# A minibinder for a cytosolic protein from Anaerobacillus

Our target was a cytosolic protein from Anaerobacillus: MGIKDKINKYISAHTETKEKHVDKELQTRYYKTMKDKSFNELLNIFHQNSNFKVKSSSVDRGEIIVDGIGKKRIFVIATVVMVAPNRTAIDFAVTTETVLPMDFGYSATVIKSLYQKVDQQLEYVGSGLGDQLMK

Our starting binder was: DTMNVLFKAPRGDEDALREAVAGLPPEVADLAIDALRDGRDEAEMDVEGATVRAILFDDDNRTWVVFRIADN

Backbone model:
């Protein structure tokens, strides 16, 4: 019995992007850009929305931690990883404050909205490219 | 896959947070309490083949803790 089995009964409503997500809109997105530029654009996106408060950011770790108050209280982690020259992956994880272990798609909707804003500022090149770019 | 769990307590109230997380394995509960006591925003440990990360968020009234559990 692993640690996840011991904690599973407390699981929260949460959506996270990944390379091989069954929902193609929640697959890791890749952009034609350098890490620092993509990181700064993410900071701008969060700072421009008064419902988000950037708690911490580290360009070295490629991580921005954000708390948000929209329809529901949310906690966002944005991750930026440059996987090749001018190829940067952006991922989001959103946890929603709710008494239920689900949020009826709210955290996924937040992620999709964030990706739409990123797509307006950076050149999208594809989703789920991790296997291709690691060769 | 990453599992997230969320807890809350009155802002800065160590005893209340300890009560809120008391059902977790002791080492996981202590991770959050030690971070709160030390004034750290986060802490992590490896336990039973996973990385457990506790991230503390304060607002005016609450301390929130997100535990993220990811397989190694």
């Amino acid at each position: 019995m692993g640690i996840k089995d011991k904690i599973n009964k407390y699981i929260s409503a949460h959506t996270e992007t990944k390379e091989k997500h069954v929902d193609k809109e929640l697959q890791t997105r890749y952009y034609k850009t350098m890490k620092d530029k993509s990181f700064n654009e993410l900071l701008n996106i969060f700072h421009q929305n008064s419902n988000f408060k950037v708690k911490s950011s580290s360009v070295d770790r490629g991580e921005i931690i954000v708390d948000g108050i929209g329809k529901k209280r949310i906690f966002v982690i944005a991750t930026v990883v440059m996987v090749a020259p001018n190829r940067t992956a952006i991922d989001f994880a959103v946890t929603t404050e709710t008494v239920l272990p689900m949020d009826f798609g709210y955290s996924a909707t937040v992620i999709k909205s964030l990706y739409q804003k990123v797509d307006q500022q950076l050149e999208y090149v594809g989703s789920g490219l991790g296997d291709q770019l690691m060769k | 896959d990453t599992m997230n769990v969320l807890f809350k307590a009155p802002r800065g109230d160590e005893d209340a947070l300890r009560e809120a997380v008391a059902g977790l394995p002791p080492e996981v509960a202590d991770l959050a309490i030690d971070a709160l006591r030390d004034g750290r925003d986060e802490a992590e440990m490896d336990v039973e083949g996973a990385t457990v990360r506790a991230i503390l968020f304060d607002d005016d009234n609450r301390t929130w803790v997100v535990f993220r559990i990811a397989d190694n």

All structures and outcomes here came from computer prediction, and real binding may differ.

## 1. p.Glu14Leu and p.Trp64Tyr

We began with binder Glu14, which had no steady target contact, and Trp64, which lay against the target's Arg73, Phe75 and Glu97. Given both mutations, the binder was predicted to bind worse than the starting design, our incumbent. It had no reliable placement, leaving the cause open.

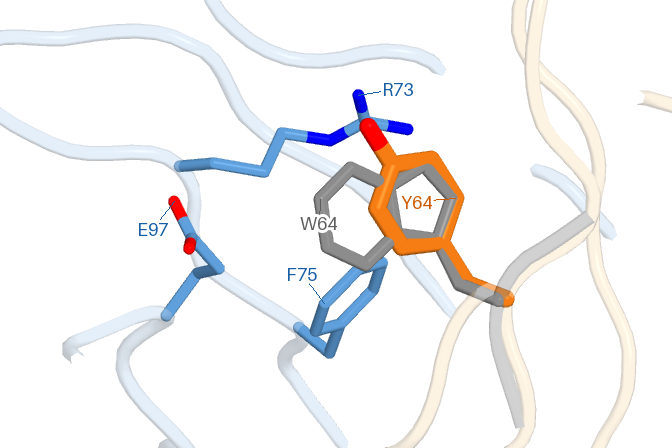
Here is p.Trp64Tyr, overlaid on the earlier pose near Arg73, Phe75 and Glu97, with the old side chain gray, the new one orange and target residues blue. Each close-up shows one of several predicted models, with close polar atoms joined by dashes; only those that persist from model to model count as bonds in the text.

## 2. p.Met3His and p.Glu14Leu

Binder Met3 rested against the target's Lys4, Asn8 and Ile11, while Glu14 lay outside the interface. The binder bearing this pair underperformed the incumbent in the prediction, and its position was uncertain. Both designs so far shared Leu14, but neither isolated it.

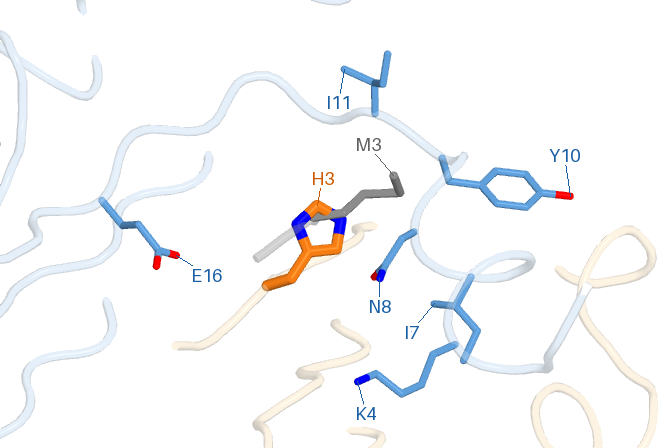
We see p.Met3His near target Lys4, Asn8, Tyr10 and Ile11.

## 3. p.Trp64Tyr and p.Val66Leu

Binder Trp64 and Val66, neighbors on one strand face, both touched target Phe75. With these mutations included, the binder was expected to trail the incumbent. No dependable pose emerged to explain why.

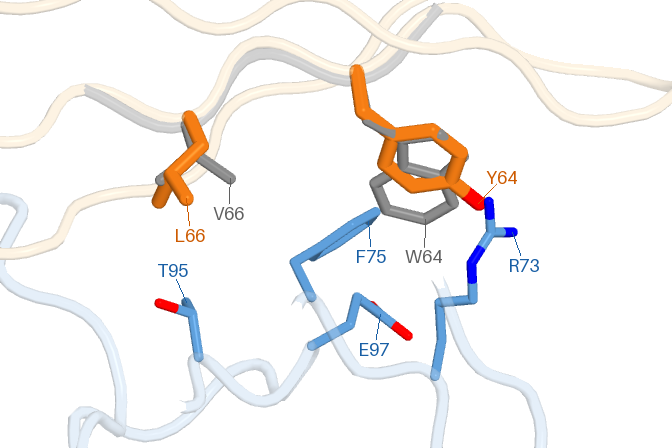
Here p.Trp64Tyr and p.Val66Leu are overlaid on the earlier pose, beside target Arg73, Phe75, Thr95 and Glu97.

## 4. p.Ala50Glu and p.Asp71His

Binder Ala50 grazed target Ile3, and Asp71 formed a salt bridge with target Lys4. Given these changes, the binder was predicted to bind worse. Its placement was unclear, but a mostly neutral histidine would probably replace that charge pair poorly.

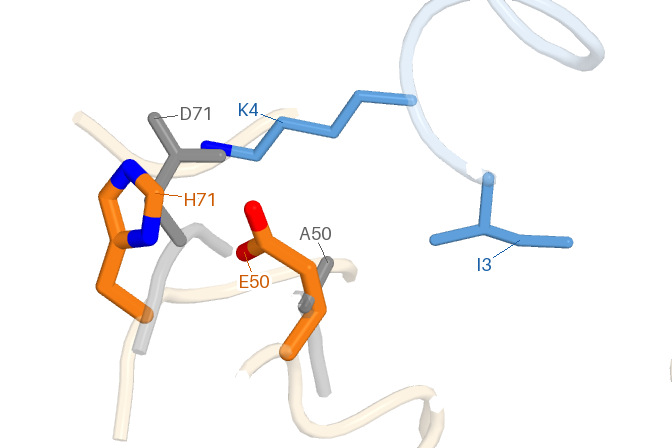
This view shows p.Ala50Glu and p.Asp71His with target Ile3 and Lys4.

## 5. p.Asn4Leu and p.Ala50Val

Binder Asn4 hydrogen-bonded to the target's His14 and Thr95 and paired backbones with Ser12; Ala50 brushed target Ile3. This design fell below the incumbent in predicted binding, without a settled pose. Leucine's side chain cannot hydrogen-bond, and valine is bulkier than alanine; either might have mattered.

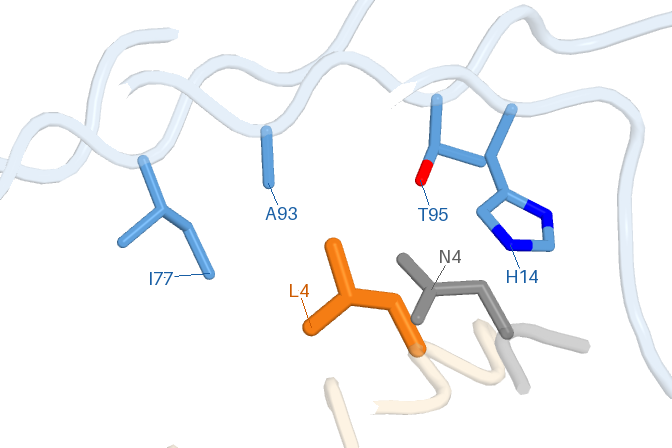
Here p.Asn4Leu appears near target His14, Ile77 and Thr95.

## 6. p.Lys8Arg and p.Glu48Ala

Binder Lys8 paired with target Glu97. Binder Glu48 formed a salt bridge with target Lys6 and a hydrogen bond to the Ile3 backbone. With both replaced, weaker binding was expected. The pose was unreliable, but arginine kept its charge while alanine gave up the carboxylate, making position 48 the likelier suspect.

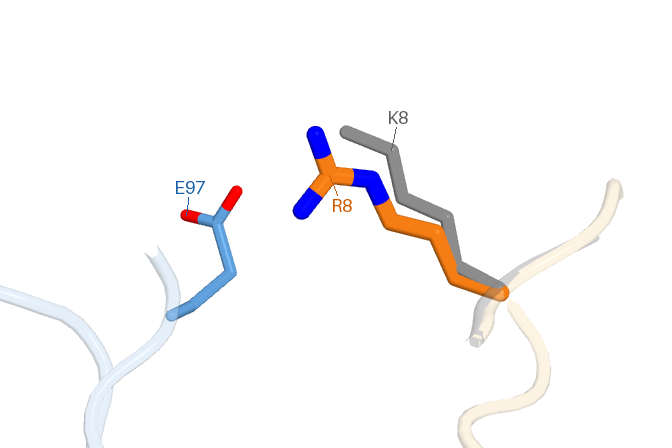
We see p.Lys8Arg overlaid on the earlier pose beside target Glu97.

## 7. p.Ile69Pro and p.Asp71Thr

Binder Ile69 leaned on the target's Lys4 and Ile7, and Asp71 paired with that same lysine. Given this pair, the binder was predicted to bind worse and could not be placed with confidence. Proline may have disrupted the strand, and threonine offered the lysine no charge.

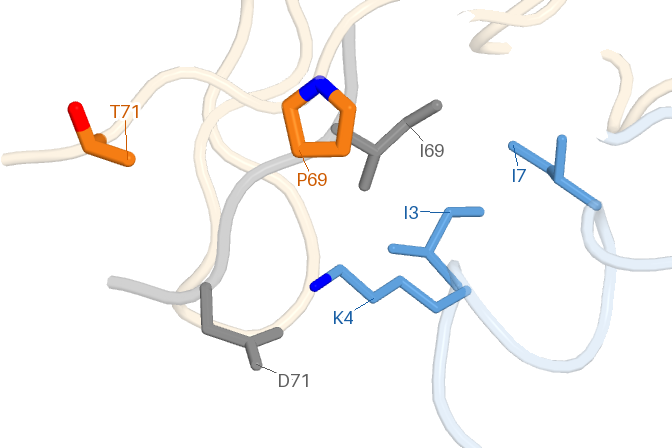
Here p.Ile69Pro and p.Asp71Thr are overlaid on the earlier pose, near target Ile3, Lys4 and Ile7.

## 8. p.Asp1Thr and p.Arg68Lys

Binder Asp1 formed a salt bridge with target Lys18. Binder Arg68 made one with target Glu16 and lay against Ile77. The resulting binder underperformed the incumbent computationally, with no clear pose. Losing the acid, or arginine's broad, flat tip, may have contributed.

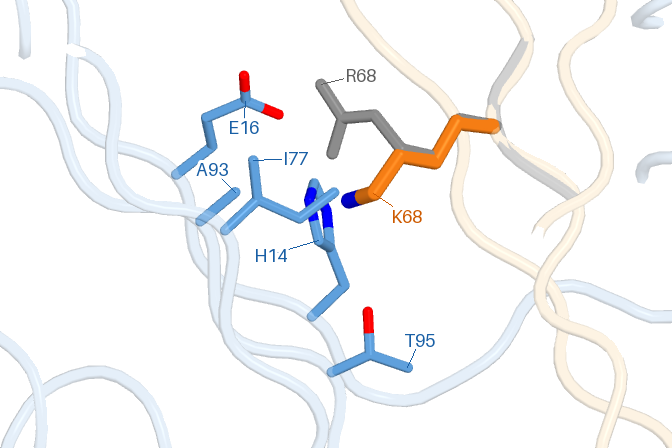
This overlay on the earlier pose shows p.Arg68Lys near target His14, Glu16 and Ile77.

## 9. p.Asp1Gln and p.Glu42Trp

Binder Asp1 paired with target Lys18, while Glu42 paired with target Arg61 but sat near the like-charged Glu63. With these mutations present, the binder was expected to lag the incumbent. Its position was unresolved; perhaps giving up both salt bridges outweighed any relief from repulsion.

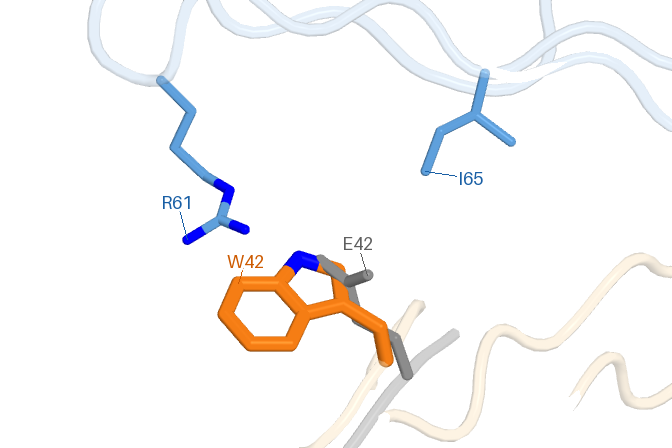
Here p.Glu42Trp appears with target Arg61 and Ile65.

## 10. p.Glu42Tyr and p.Glu48Gln

These binder glutamates faced the target's Arg61 and Lys6, respectively. Given neutral replacements, the binder was predicted to bind worse, with an uncertain placement. Glutamine preserves glutamate's shape, so lost charge or the bulk of Tyr42 seemed plausible causes.

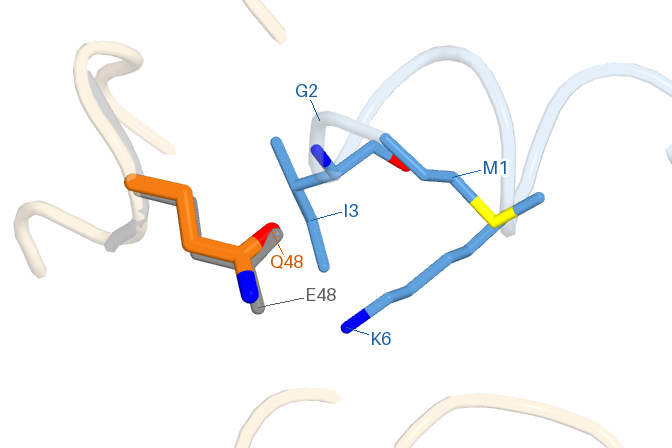
We see p.Glu48Gln overlaid on the earlier pose near target Gly2, Ile3 and Lys6.

## 11. p.Val5Leu and p.Leu6Tyr

Binder Val5 nestled against the target's Ile7, Tyr10 and Ile11. Binder Leu6 touched target Phe75 and Glu97 and made a backbone hydrogen bond to Ser12. The binder bearing both mutations fell short of the incumbent in the prediction. No trustworthy pose emerged, but larger side chains may have crowded this strand against the target.

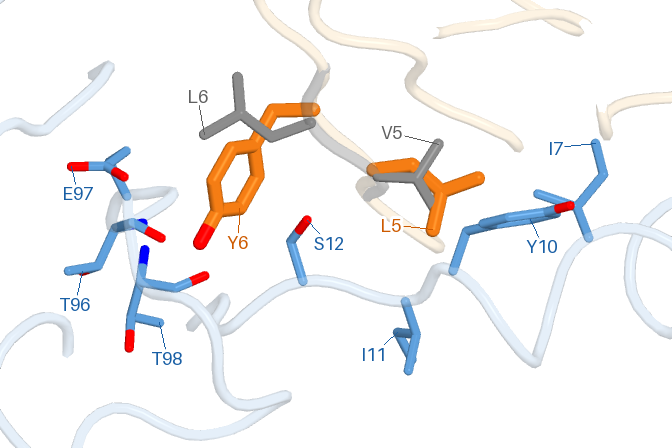
Here p.Val5Leu and p.Leu6Tyr are overlaid on the earlier pose, near target Ile7, Tyr10, Ser12 and Glu97.

## 12. p.Met3His and p.Trp64Tyr

Recall that binder Met3 touched target Lys4, Asn8 and Ile11, and Trp64 touched target Arg73, Phe75 and Glu97. With these mutations together, the binder was expected to outbind the incumbent by a wide margin, and both were carried forward.

His3 stayed against Asn8 and hydrogen-bonded to the target's Tyr10 backbone, which may have helped anchor the strand. Tyr64 kept tryptophan's partners with a smaller ring system. Elsewhere, binder Thr2 gained a hydrogen bond to target Glu16, and Glu48 reached target Gly2 and the Lys4 backbone. Binder Asp1 lost its backbone hydrogen bond to Lys4, and Asn4 lost its bonds to Ser12 and Thr95.

Both mutations had appeared in weaker predictions with other partners, so neither could take sole credit.

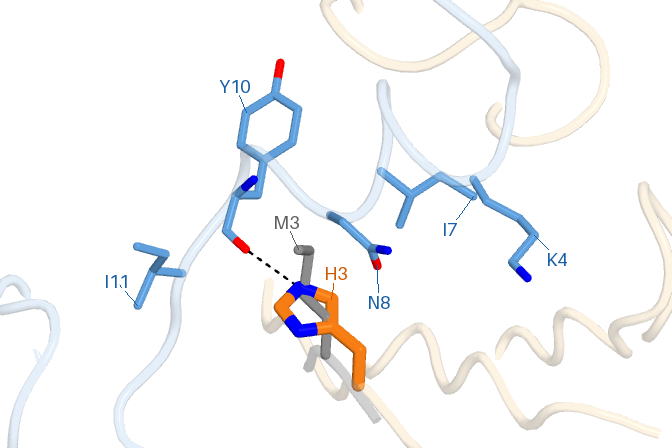
This view shows p.Met3His with target Lys4, Asn8, Tyr10 and Ile11.

## 13. p.Leu6Phe and p.Val47Lys

Binder Leu6 lay against target Phe75 and Glu97, and Val47 against target Ile3. Given these mutations, the binder was predicted to bind far worse than the new incumbent. The pose was doubtful. Like tyrosine earlier, phenylalanine may have been too bulky at position 6, while lysine put a charge beside a hydrophobic partner.

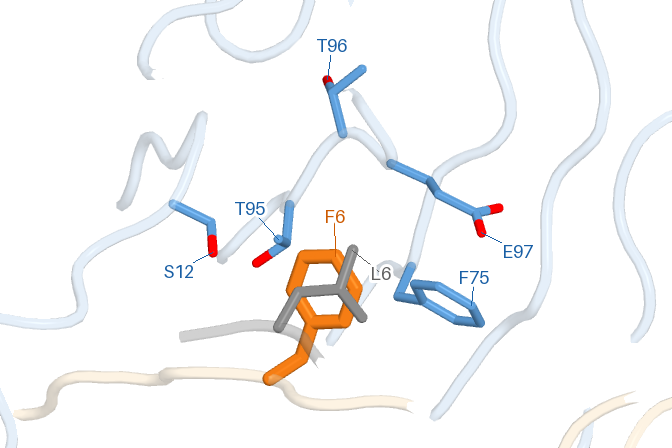
Here p.Leu6Phe appears near target Ser12, Phe75, Thr95 and Glu97.

## 14. p.Ile33Val and p.Val66Leu

Binder Ile33, in a helix, had no steady target contact, while Val66 touched target Phe75. The binder bearing this pair outperformed the incumbent in the prediction and replaced it.

Val33 remained outside the interface, and Leu66 now met target Thr95 instead of Phe75. Its longer reach may have improved the fit, although Val33 could have acted through the fold. Leu66 had also appeared in the weaker design 3, so any benefit apparently depended on context.

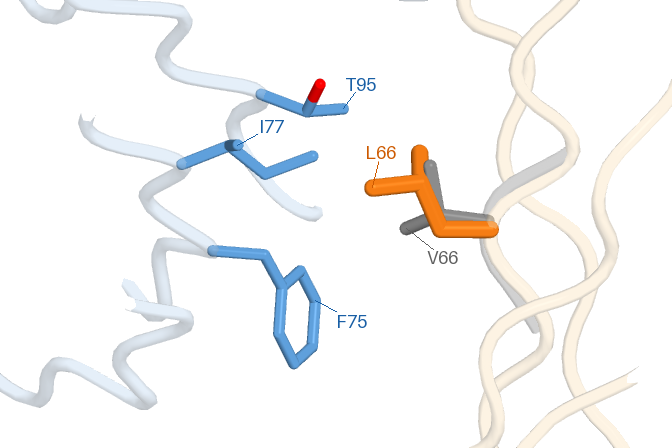
We see p.Val66Leu among target Phe75, Ile77 and Thr95.

## 15. p.Leu24Lys and p.Glu27Ile

Binder Leu24 covered the target's Ile7 and Tyr10, and Glu27 touched target Ile3. With both mutations included, the binder was expected to fall far behind the incumbent. Its placement was unreliable, but burying lysine's charge against that hydrophobic patch could have been costly.

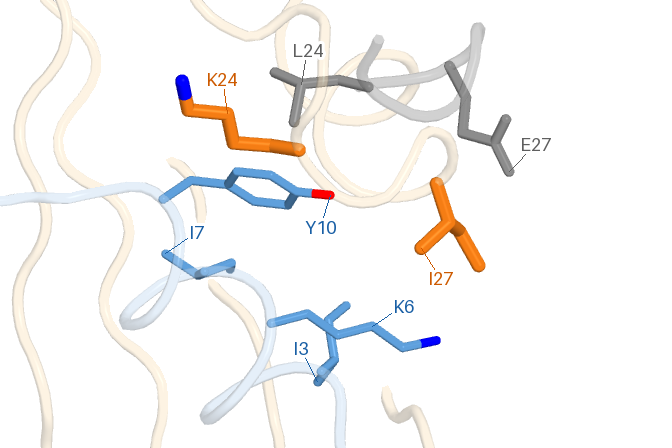
Here p.Leu24Lys and p.Glu27Ile appear with target Ile3, Lys6, Ile7 and Tyr10.

## 16. p.Val5Asn and p.Phe57Gln

Binder Val5 touched target Tyr10, while Phe57 spanned the target's Lys55, Ile65, Asp67 and Phe75. Given these polar replacements, the binder was predicted to bind far worse, with no settled position. Both probably sacrificed useful hydrophobic packing.

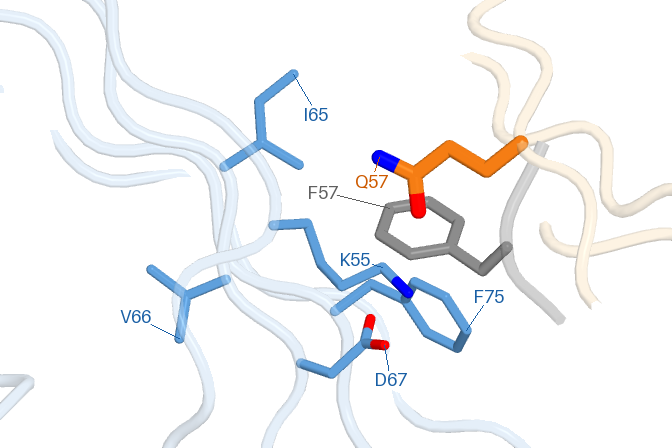
This view shows p.Phe57Gln near target Lys55, Ile65, Asp67 and Phe75.

## 17. p.Ala50Asn and p.Phe57Trp

Binder Ala50 now rested against target Lys4, and Phe57 still lay across target Lys55, Ile65, Asp67 and Phe75. The binder bearing these mutations fell far below the incumbent in predicted binding and lacked a credible pose. Either larger side chain may have been too much for its site.

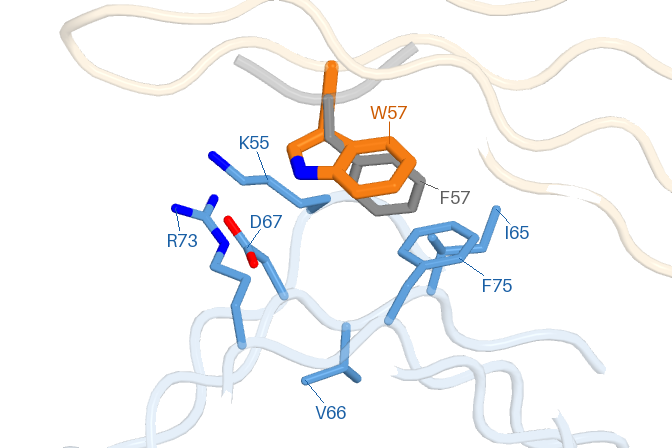
Here p.Phe57Trp appears near target Lys55, Ile65, Asp67 and Phe75.

## What the predictions favored

Design 14 was the best overall, carrying p.Met3His, p.Ile33Val, p.Trp64Tyr and p.Val66Leu. It had a confidently modelled interface and far better predicted binding than the start.

Its sequence was: DTHNVLFKAPRGDEDALREAVAGLPPEVADLAVDALRDGRDEAEMDVEGATVRAILFDDDNRTYVLFRIADN

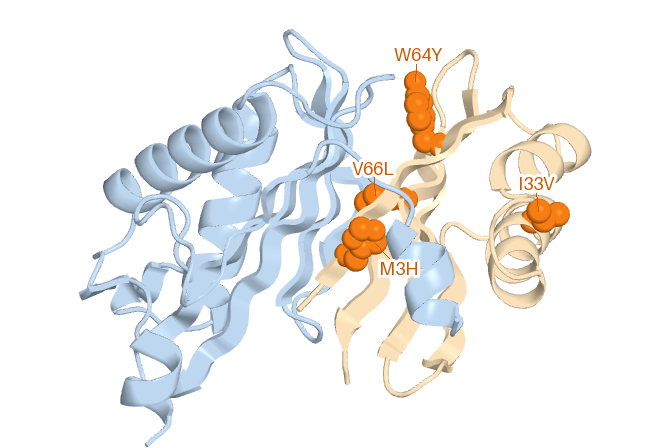
The final complex shows the target in pale blue, the binder in pale orange and the changed side chains as orange spheres.

Mutations always came in pairs, so lessons about single positions remained inferences. Around the target's Ile3, Ile7 and Tyr10, the predictions favored aliphatic binder residues: Val5, Leu24, Val28, Val47 and Ile69, with His3 bonding to the Tyr10 backbone. On the target's sheet, around Ile65, Phe75 and Thr95, they favored aromatic Phe57 and Tyr64 alongside Leu6 and Leu66.

They also favored complementary charges: binder Asp41, Asp59 and Asp71 opposite target Lys55, Arg73 and Lys4, and binder Lys8, Arg53 and Arg68 opposite target Glu97, Glu63 and Glu16. Binder Glu48 supplied hydrogen bonds to the target's N-terminal backbone.

The changes to avoid, going by these predictions, were polar or charged residues at hydrophobic contacts, extra bulk at binder positions 6, 50 and 57, proline at 69, and loss of the acids at 1, 42, 48 and 71.